Researcher: A phenylalanine lies amid the mostly helical site on this target, a SnoaL-like domain-containing protein from Mycobacteriaceae.

The target sequence is: MTTPAPVLPTIPGDALCELLNAYFVARDDLYEAEAAGADDISRAISRQAVIDLADELVAHFVPDIAARCALTGEDPADLAYTGPALPRPGEAISAIQPGVGRLAGTVEAVTDRGVLVQWQHTNLLPITYPRRQVVPTALGWHIRRT

The starting minibinder, of 72 residues, is: SNPALEAIDLAEEILEEFAKNNPKVKEVLEKFKKYKKKIVKDIKSGNFIYEDLFVVLLIRGKPVAKILSEAQ

This is the structural model for those sequences.
Amino acid sequence: MTTPAPVLPTIPGDALCELLNAYFVARDDLYEAEAAGADDISRAISRQAVIDLADELVAHFVPDIAARCALTGEDPADLAYTGPALPRPGEAISAIQPGVGRLAGTVEAVTDRGVLVQWQHTNLLPITYPRRQVVPTALGWHIRRT
Amino acid sequence: SNPALEAIDLAEEILEEFAKNNPKVKEVLEKFKKYKKKIVKDIKSGNFIYEDLFVVLLIRGKPVAKILSEAQ
Repeated sequence: MTTPAPVLPTIPGDALCELLNAYFVARDDLYEAEAAGADDISRAISRQAVIDLADELVAHFVPDIAARCALTGEDPADLAYTGPALPRPGEAISAIQPGVGRLAGTVEAVTDRGVLVQWQHTNLLPITYPRRQVVPTALGWHIRRT
Repeated sequence: SNPALEAIDLAEEILEEFAKNNPKVKEVLEKFKKYKKKIVKDIKSGNFIYEDLFVVLLIRGKPVAKILSEAQ
């Protein structure tokens, strides 16, 4: 009994199609809620459905992250990230600002309310971002947009 | 080039290949095309969510291609 060989996902192809369909439906529901200006509770419900479906899809494929990285050129360690869920004060962080490009900043604080960031290109006060917007990526800590 | 936009295009190509012979994959492709119209604008504006990146990476992977080739 060996464990070093890659394990193919066990999900049947039609079940995978159903999950993918469900993900795209939930994702469209989230887009529609955002476009309609839905309240924070309705947006959170829609967003949680997207997260839950993405998590279910990923759970079937975690052992194959290295194969996907070989196709994309991404570092498999970044996709199989096992480090802290949030940065520490003093760590570098980035965002993509429309019309400006990539912003570089420093984490000033991390609290239950969010991650406080000081951007290098401004004298503005530090800006707090919700914790769920702060993710580790192949490029380091990053602020994803809603 | 933008890696996220490249991932979206490759995922679509994979879905198109398998949709030729599989109505269930064709249904996924139709939803993906609607999704693509919105997510491309978000990626260009810097408005993406992490879940989208993982799902697109799954679709373009060899294990998904094998599973889709075996769908009814």

How do they meet?

Modeller: All the structures and binding effects here are computed predictions, not laboratory measurements. The binder's second helix runs past that phenylalanine, Phe24, and the target's Asp28 and Tyr31. Its third helix covers target Tyr23, Ala54 and Leu57, and its fourth reaches Leu16 and Phe61. Each mutant is compared with the template, the best design so far.

Researcher: What happens with E51K, I59T and P63D?

Modeller: They are predicted to diminish binding greatly. In the template's third helix, Glu51 rests on target Val50, Ile51 and Ala54, and Ile59 on Leu20 and Phe24. Binder Pro63 meets target Pro9. The mutant has no reliable placement, perhaps because polar groups replace hydrophobic contacts.

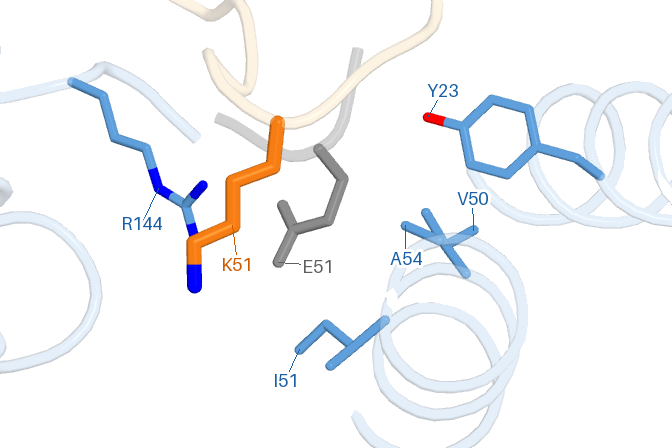
E51K near target Val50, Ile51 and Ala54, with the old side chain gray, the new one orange and target residues blue. Throughout, dashed lines are the polar contacts of just the one model drawn; the text counts only contacts that most of the models share.

Researcher: And S45G, Y50I and F54L?

Modeller: That mutant is predicted to be very damaging. Binder positions 45 and 50 make no lasting contact before or after, and Leu54 meets target Val58 as the phenylalanine does. The contacts don't explain the drop.

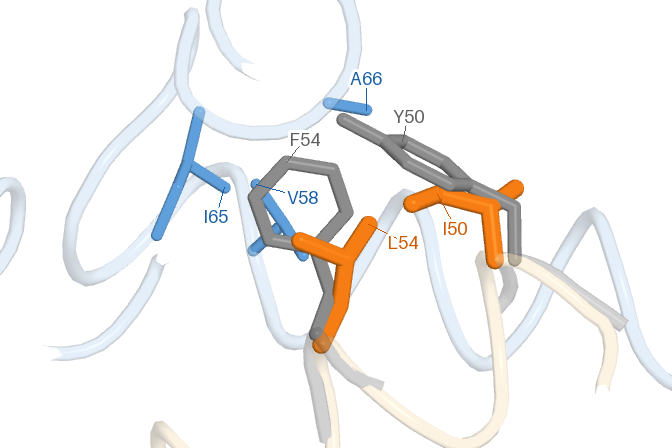
F54L and Y50I, with target Val58, Ile65 and Ala66.

Researcher: What about I49V, P63M and L68N?

Modeller: These are predicted to diminish binding. The shorter valine in the binder's loop only grazes target Arg27, while the fourth-helix replacements let go of target Pro9 and Leu16. Binder Val64 and Ile67 also lose contacts, suggesting that this helix's hydrophobic face loosens.

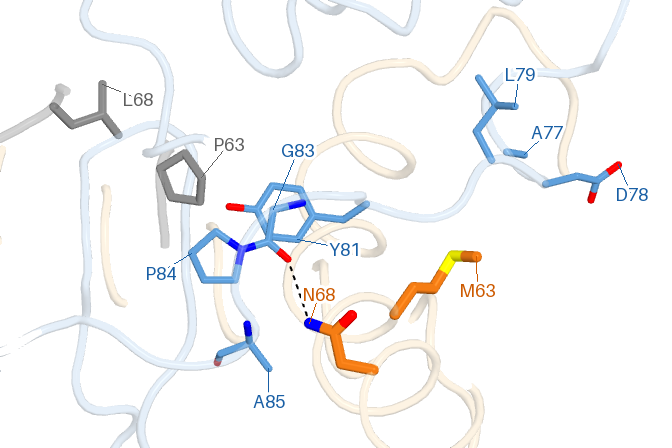
P63M and L68N, with target Leu79, Tyr81 and Pro84.

Researcher: How do E27K, R60K and V64K fare?

Modeller: They are predicted to be severely damaging, and no dependable complex emerges. Template Glu27 lies against target Asn21, Val64 lies against target Phe61, and Arg60 has no regular partner. Burying a lysine's charge beside Phe61 could be costly, though it isn't isolated here.

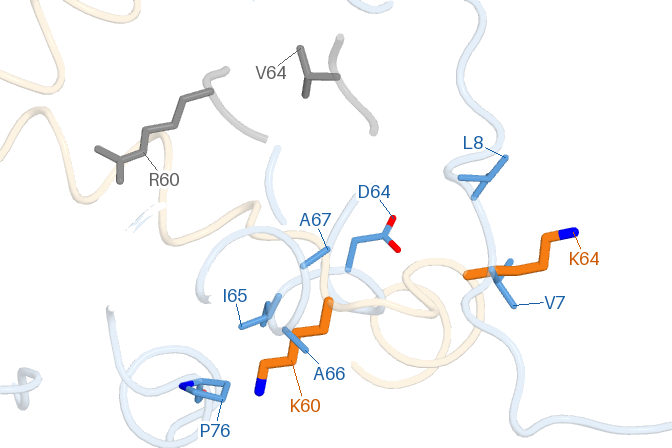
R60K and V64K, with target Leu8, Asp64 and Ile65.

Researcher: And Y50P, F54A and R60A?

Modeller: This third-helix set is predicted to boost binding, and the mutant becomes the template. The binder shifts, with Pro50 brushing target Arg47, Ala54 giving up target Val58, and position 60 still free. Proline often suits the start of a helix, but the contacts offer no clear cause.

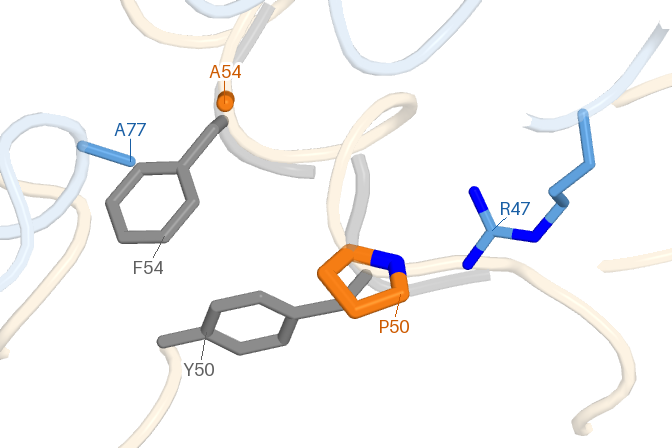
F54A and Y50P, with target Arg47 and Ala77.

Researcher: What do Y35F, E51I and I59V do?

Modeller: They are predicted to be damaging. Binder Phe35 keeps the tyrosine's contacts with target Phe24 and Arg27. However, Ile51 retains only target Ala54, losing the glutamate's wider packing and its salt bridge to Arg47 in this template. Binder Val59 no longer reaches Phe24. Either loss could matter.

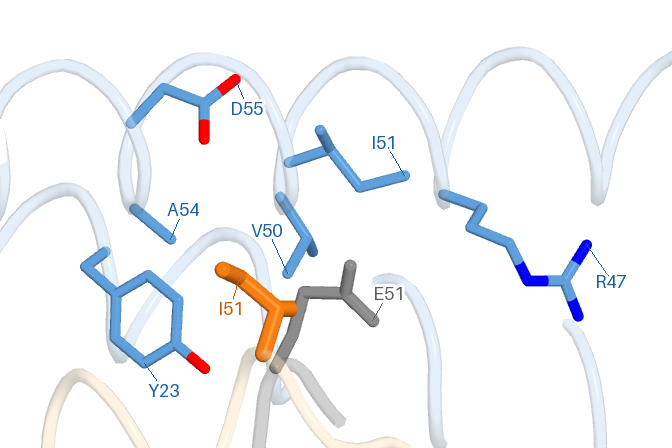
E51I, with target Tyr23, Arg47 and Ala54.

Researcher: What of D52Q, I59W and G61I?

Modeller: Binding is predicted to diminish sharply, with no trustworthy placement. Glutamine lacks the charge that pairs binder Asp52 with target Arg27, and tryptophan may be too bulky against target Leu20 and Phe24. Binder Gly61 has no lasting contact, but its loop may need glycine's flexibility.

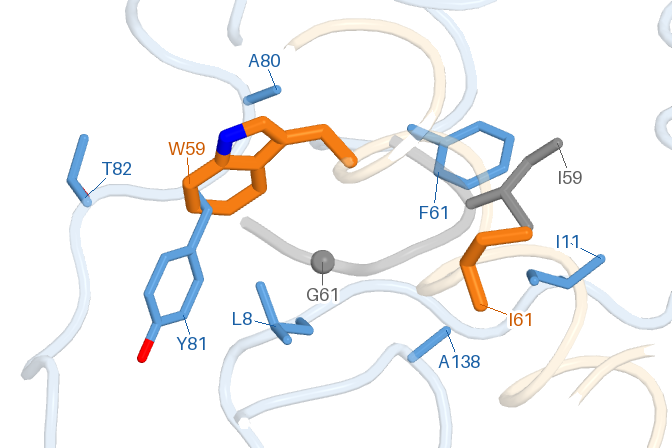
I59W and G61I, with target Ile11, Phe61 and Ala138.

Researcher: How about K24I, E27N and A65H?

Modeller: These are predicted to be highly damaging. In the second helix, binder Ile24 keeps target Cys17 but trades Asp14 for Glu18 and Asn21. Binder Asn27 scarcely reaches Asn21, and position 65 stays free. Binder Lys38 also loses its salt bridge to target Asp28, so this helix may sit less well.

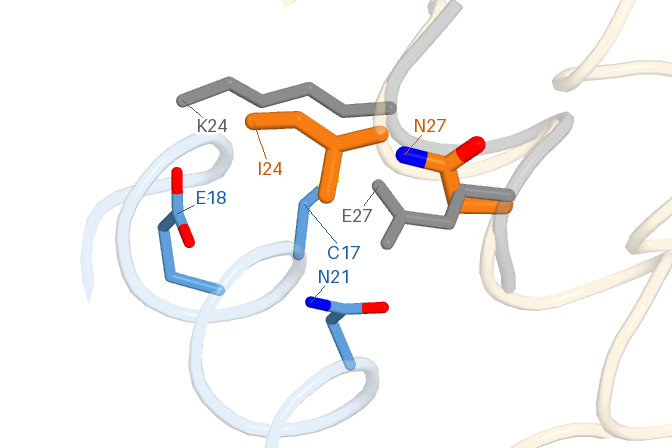
K24I and E27N, with target Cys17, Glu18 and Asn21.

Researcher: And E17D, I49M and L57Y?

Modeller: They are predicted to be advantageous, and all three join the template. In the binder's loop, Met49 keeps target Arg27 and adds Arg47 and Val50, although binder Glu51 loses its bridge to Arg47. Binder Asp17 and Tyr57 have no consistent partners. Methionine's longer, flexible chain plausibly helps, but no mutant separates its contribution.

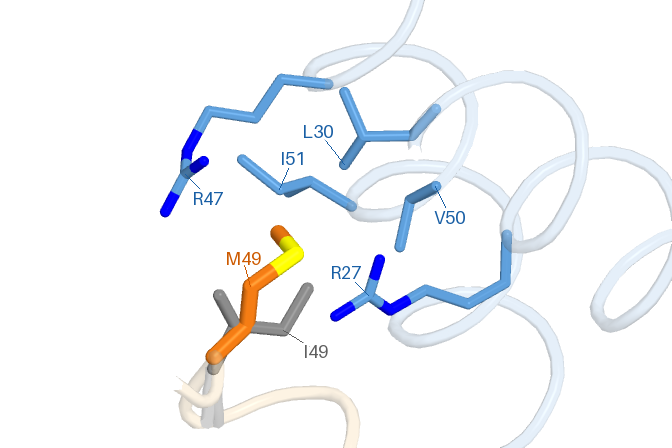
I49M, with target Arg27, Arg47 and Val50.

Researcher: What comes of E27L, F32V and I39M?

Modeller: These second-helix replacements are predicted to diminish binding substantially. Binder Leu27 only skims target Asn21, and Met39 remains marginal near target Tyr31. Binder Val32 still touches target Phe24, but a small branched residue may be a poor substitute for an aromatic ring, and it favors helices less.

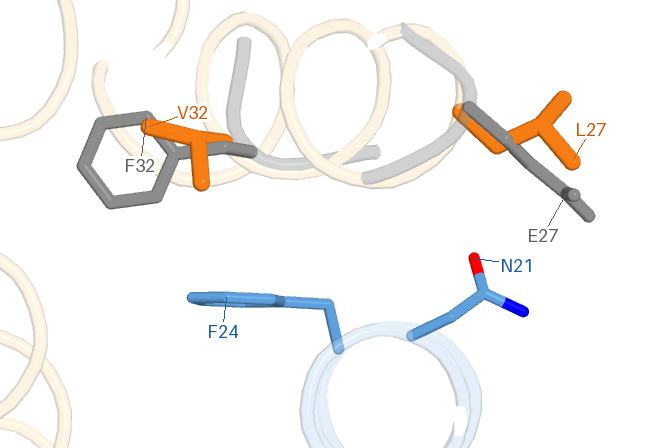
F32V and E27L, with target Asn21 and Phe24.

Researcher: What about K38D, V55T and A60L?

Modeller: The combination is predicted to be very damaging, leaving the binder's position uncertain. Template Lys38 bridges to target Asp28 and Glu32, which would probably repel aspartate. Threonine brings a hydroxyl to where binder Val55 nestles against target Tyr23, Ala54 and Leu57. Binder Ala60 has no stable contact to lose.

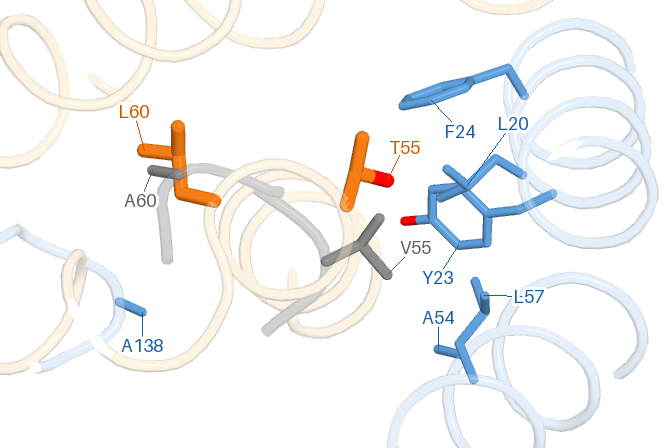
V55T and A60L, with target Tyr23, Ala54 and Leu57.

Researcher: And K33L, Y35F and I39L?

Modeller: They are predicted to be tolerated, with essentially no change, so the template stays. Binder position 33 remains free, and 39 marginal. Phe35 again lies on target Phe24 and Arg27, suggesting that the ring matters more than the hydroxyl. Elsewhere, binder Asp42 gains a bridge to Arg27 while Val55 and Ile59 lose some packing.

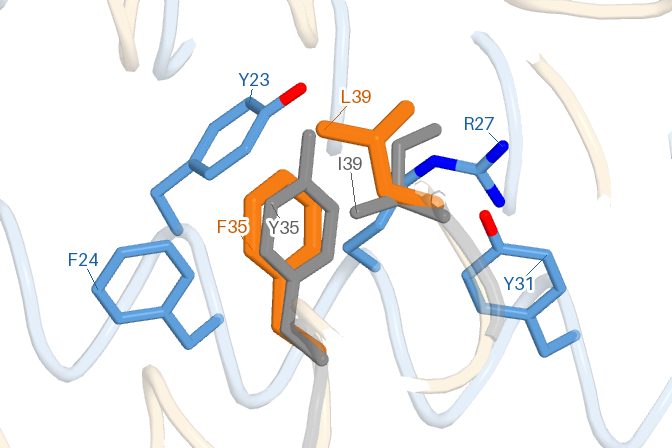
Y35F and I39L, with target Phe24, Arg27 and Tyr31.

Researcher: How does K33L do with K38R and I59L?

Modeller: Predicted binding is about level, and the template is retained. Binder Arg38 preserves the bridges to target Asp28 and Glu32, Leu59 still covers target Leu20 and Phe24, and Leu33 stays off the interface. Keeping the charge at 38 and the hydrophobic bulk at 59 seems sufficient.

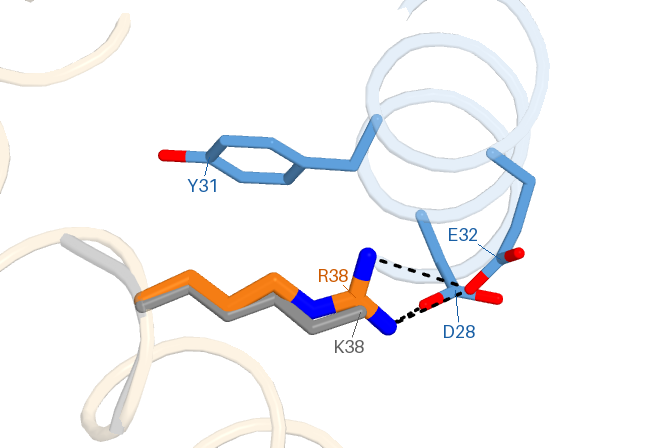
K38R, with target Asp28, Tyr31 and Glu32.

Researcher: What follows from P3I, K31L and V55Q?

Modeller: They are predicted to diminish binding steeply, and no convincing complex forms. Template Pro3 is off the interface, while Lys31 leans on target Asn21 and Val25. Glutamine is longer and more polar than binder Val55, so it probably fits the patch around target Tyr23 poorly.

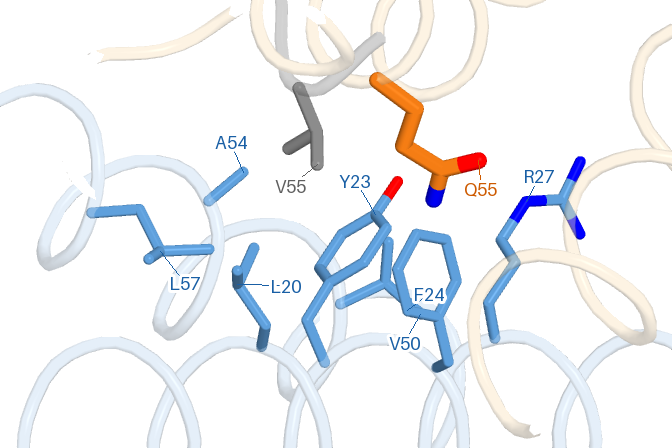
V55Q, with target Tyr23, Ala54 and Leu57.

Researcher: And S1N, D52K and L58I?

Modeller: This mutant is predicted to be strongly damaging. Binder Lys52 touches target Arg27 and makes a backbone hydrogen bond with Tyr23, but like charges replace the salt bridge, a likely penalty. Binder Ile58 keeps target Phe61 and swaps Leu57 for Val58, while Asn1 stays free. As the binder shifts, Met49 loses target Arg47 and Val50.

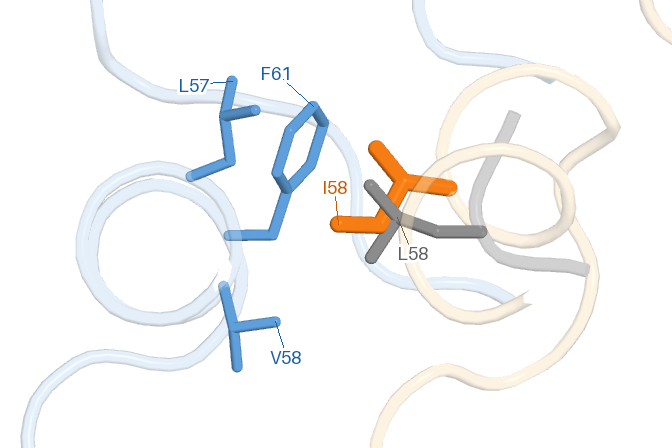
L58I, with target Leu57, Val58 and Phe61.

Researcher: How about V25A, D52L and Y57F?

Modeller: Binding is predicted to diminish greatly, without a reliable arrangement. Template Val25 only brushes target Cys17, and Tyr57 has no regular partner. Removing the charge that binder Asp52 offers target Arg27 is the likeliest cause, in line with the glutamine and lysine mutants.

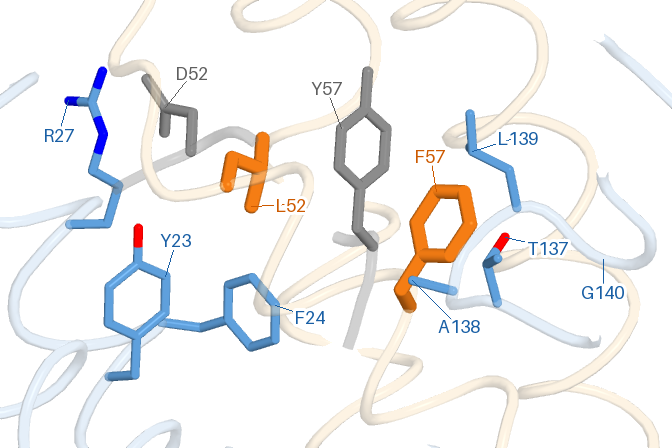
D52L and Y57F, with target Tyr23, Arg27 and Ala138.

Researcher: What do Y35K, D42L and P63K do?

Modeller: They are predicted to be severely damaging, with the placement unresolved. Binder position 35 loses the ring that lies on target Phe24, Leu42 cannot supply aspartate's hydrogen bond to target Tyr31, and Lys63 puts a charge where proline meets target Phe61. Each could contribute.

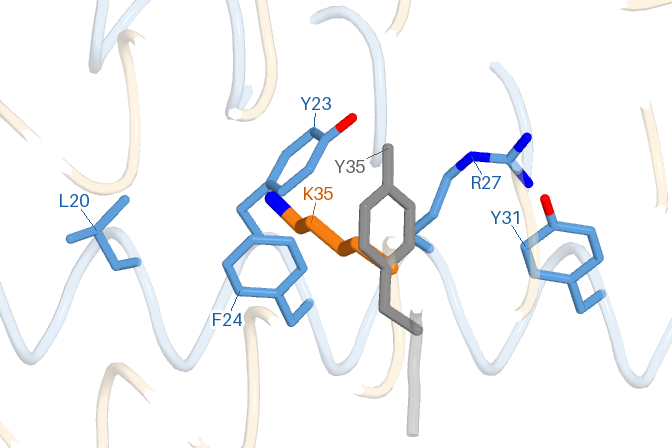
Y35K, with target Phe24, Arg27 and Tyr31.

Researcher: Which design comes out best overall?

Modeller: The template carrying E17D, I49M, Y50P, F54A, L57Y and R60A. It is predicted to bind better than the start, with a confidently modelled interface.

Its sequence is: SNPALEAIDLAEEILEDFAKNNPKVKEVLEKFKKYKKKIVKDIKSGNFMPEDLAVVYLIAGKPVAKILSEAQ

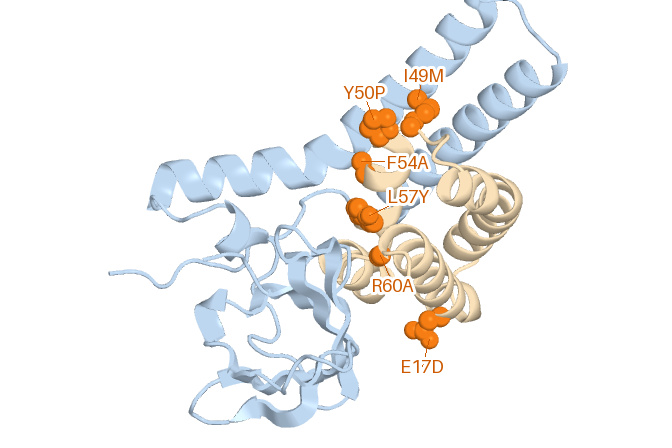
The final complex, with the target pale blue, the binder pale orange and side chains that differ from the start as orange spheres.

Researcher: So what does this target want from a binder?

Modeller: Because the replacements come in groups, preferences at single positions are inferences. The predictions favor a hydrophobic center, with aromatic residues at binder positions 32 and 35 against target Phe24, isoleucine or leucine at 59 against Leu20 and Phe24, and valine at 55 against Tyr23. Binder Leu58, Pro63, Val64 and Ile67 extend that surface over target Phe61, and methionine at 49 reaches target Arg47 and Val50.

Around that center, they favor matched polar partners: aspartate at binder position 52 for target Arg27, lysine or arginine at 38 for Asp28 and Glu32, and aspartate at 42 for Tyr31. They also favor keeping binder Glu27 and Glu51. They disfavor reversing the paired charges, putting polar side chains at binder positions 55, 59, 63 or 64, and making 59 smaller or much larger.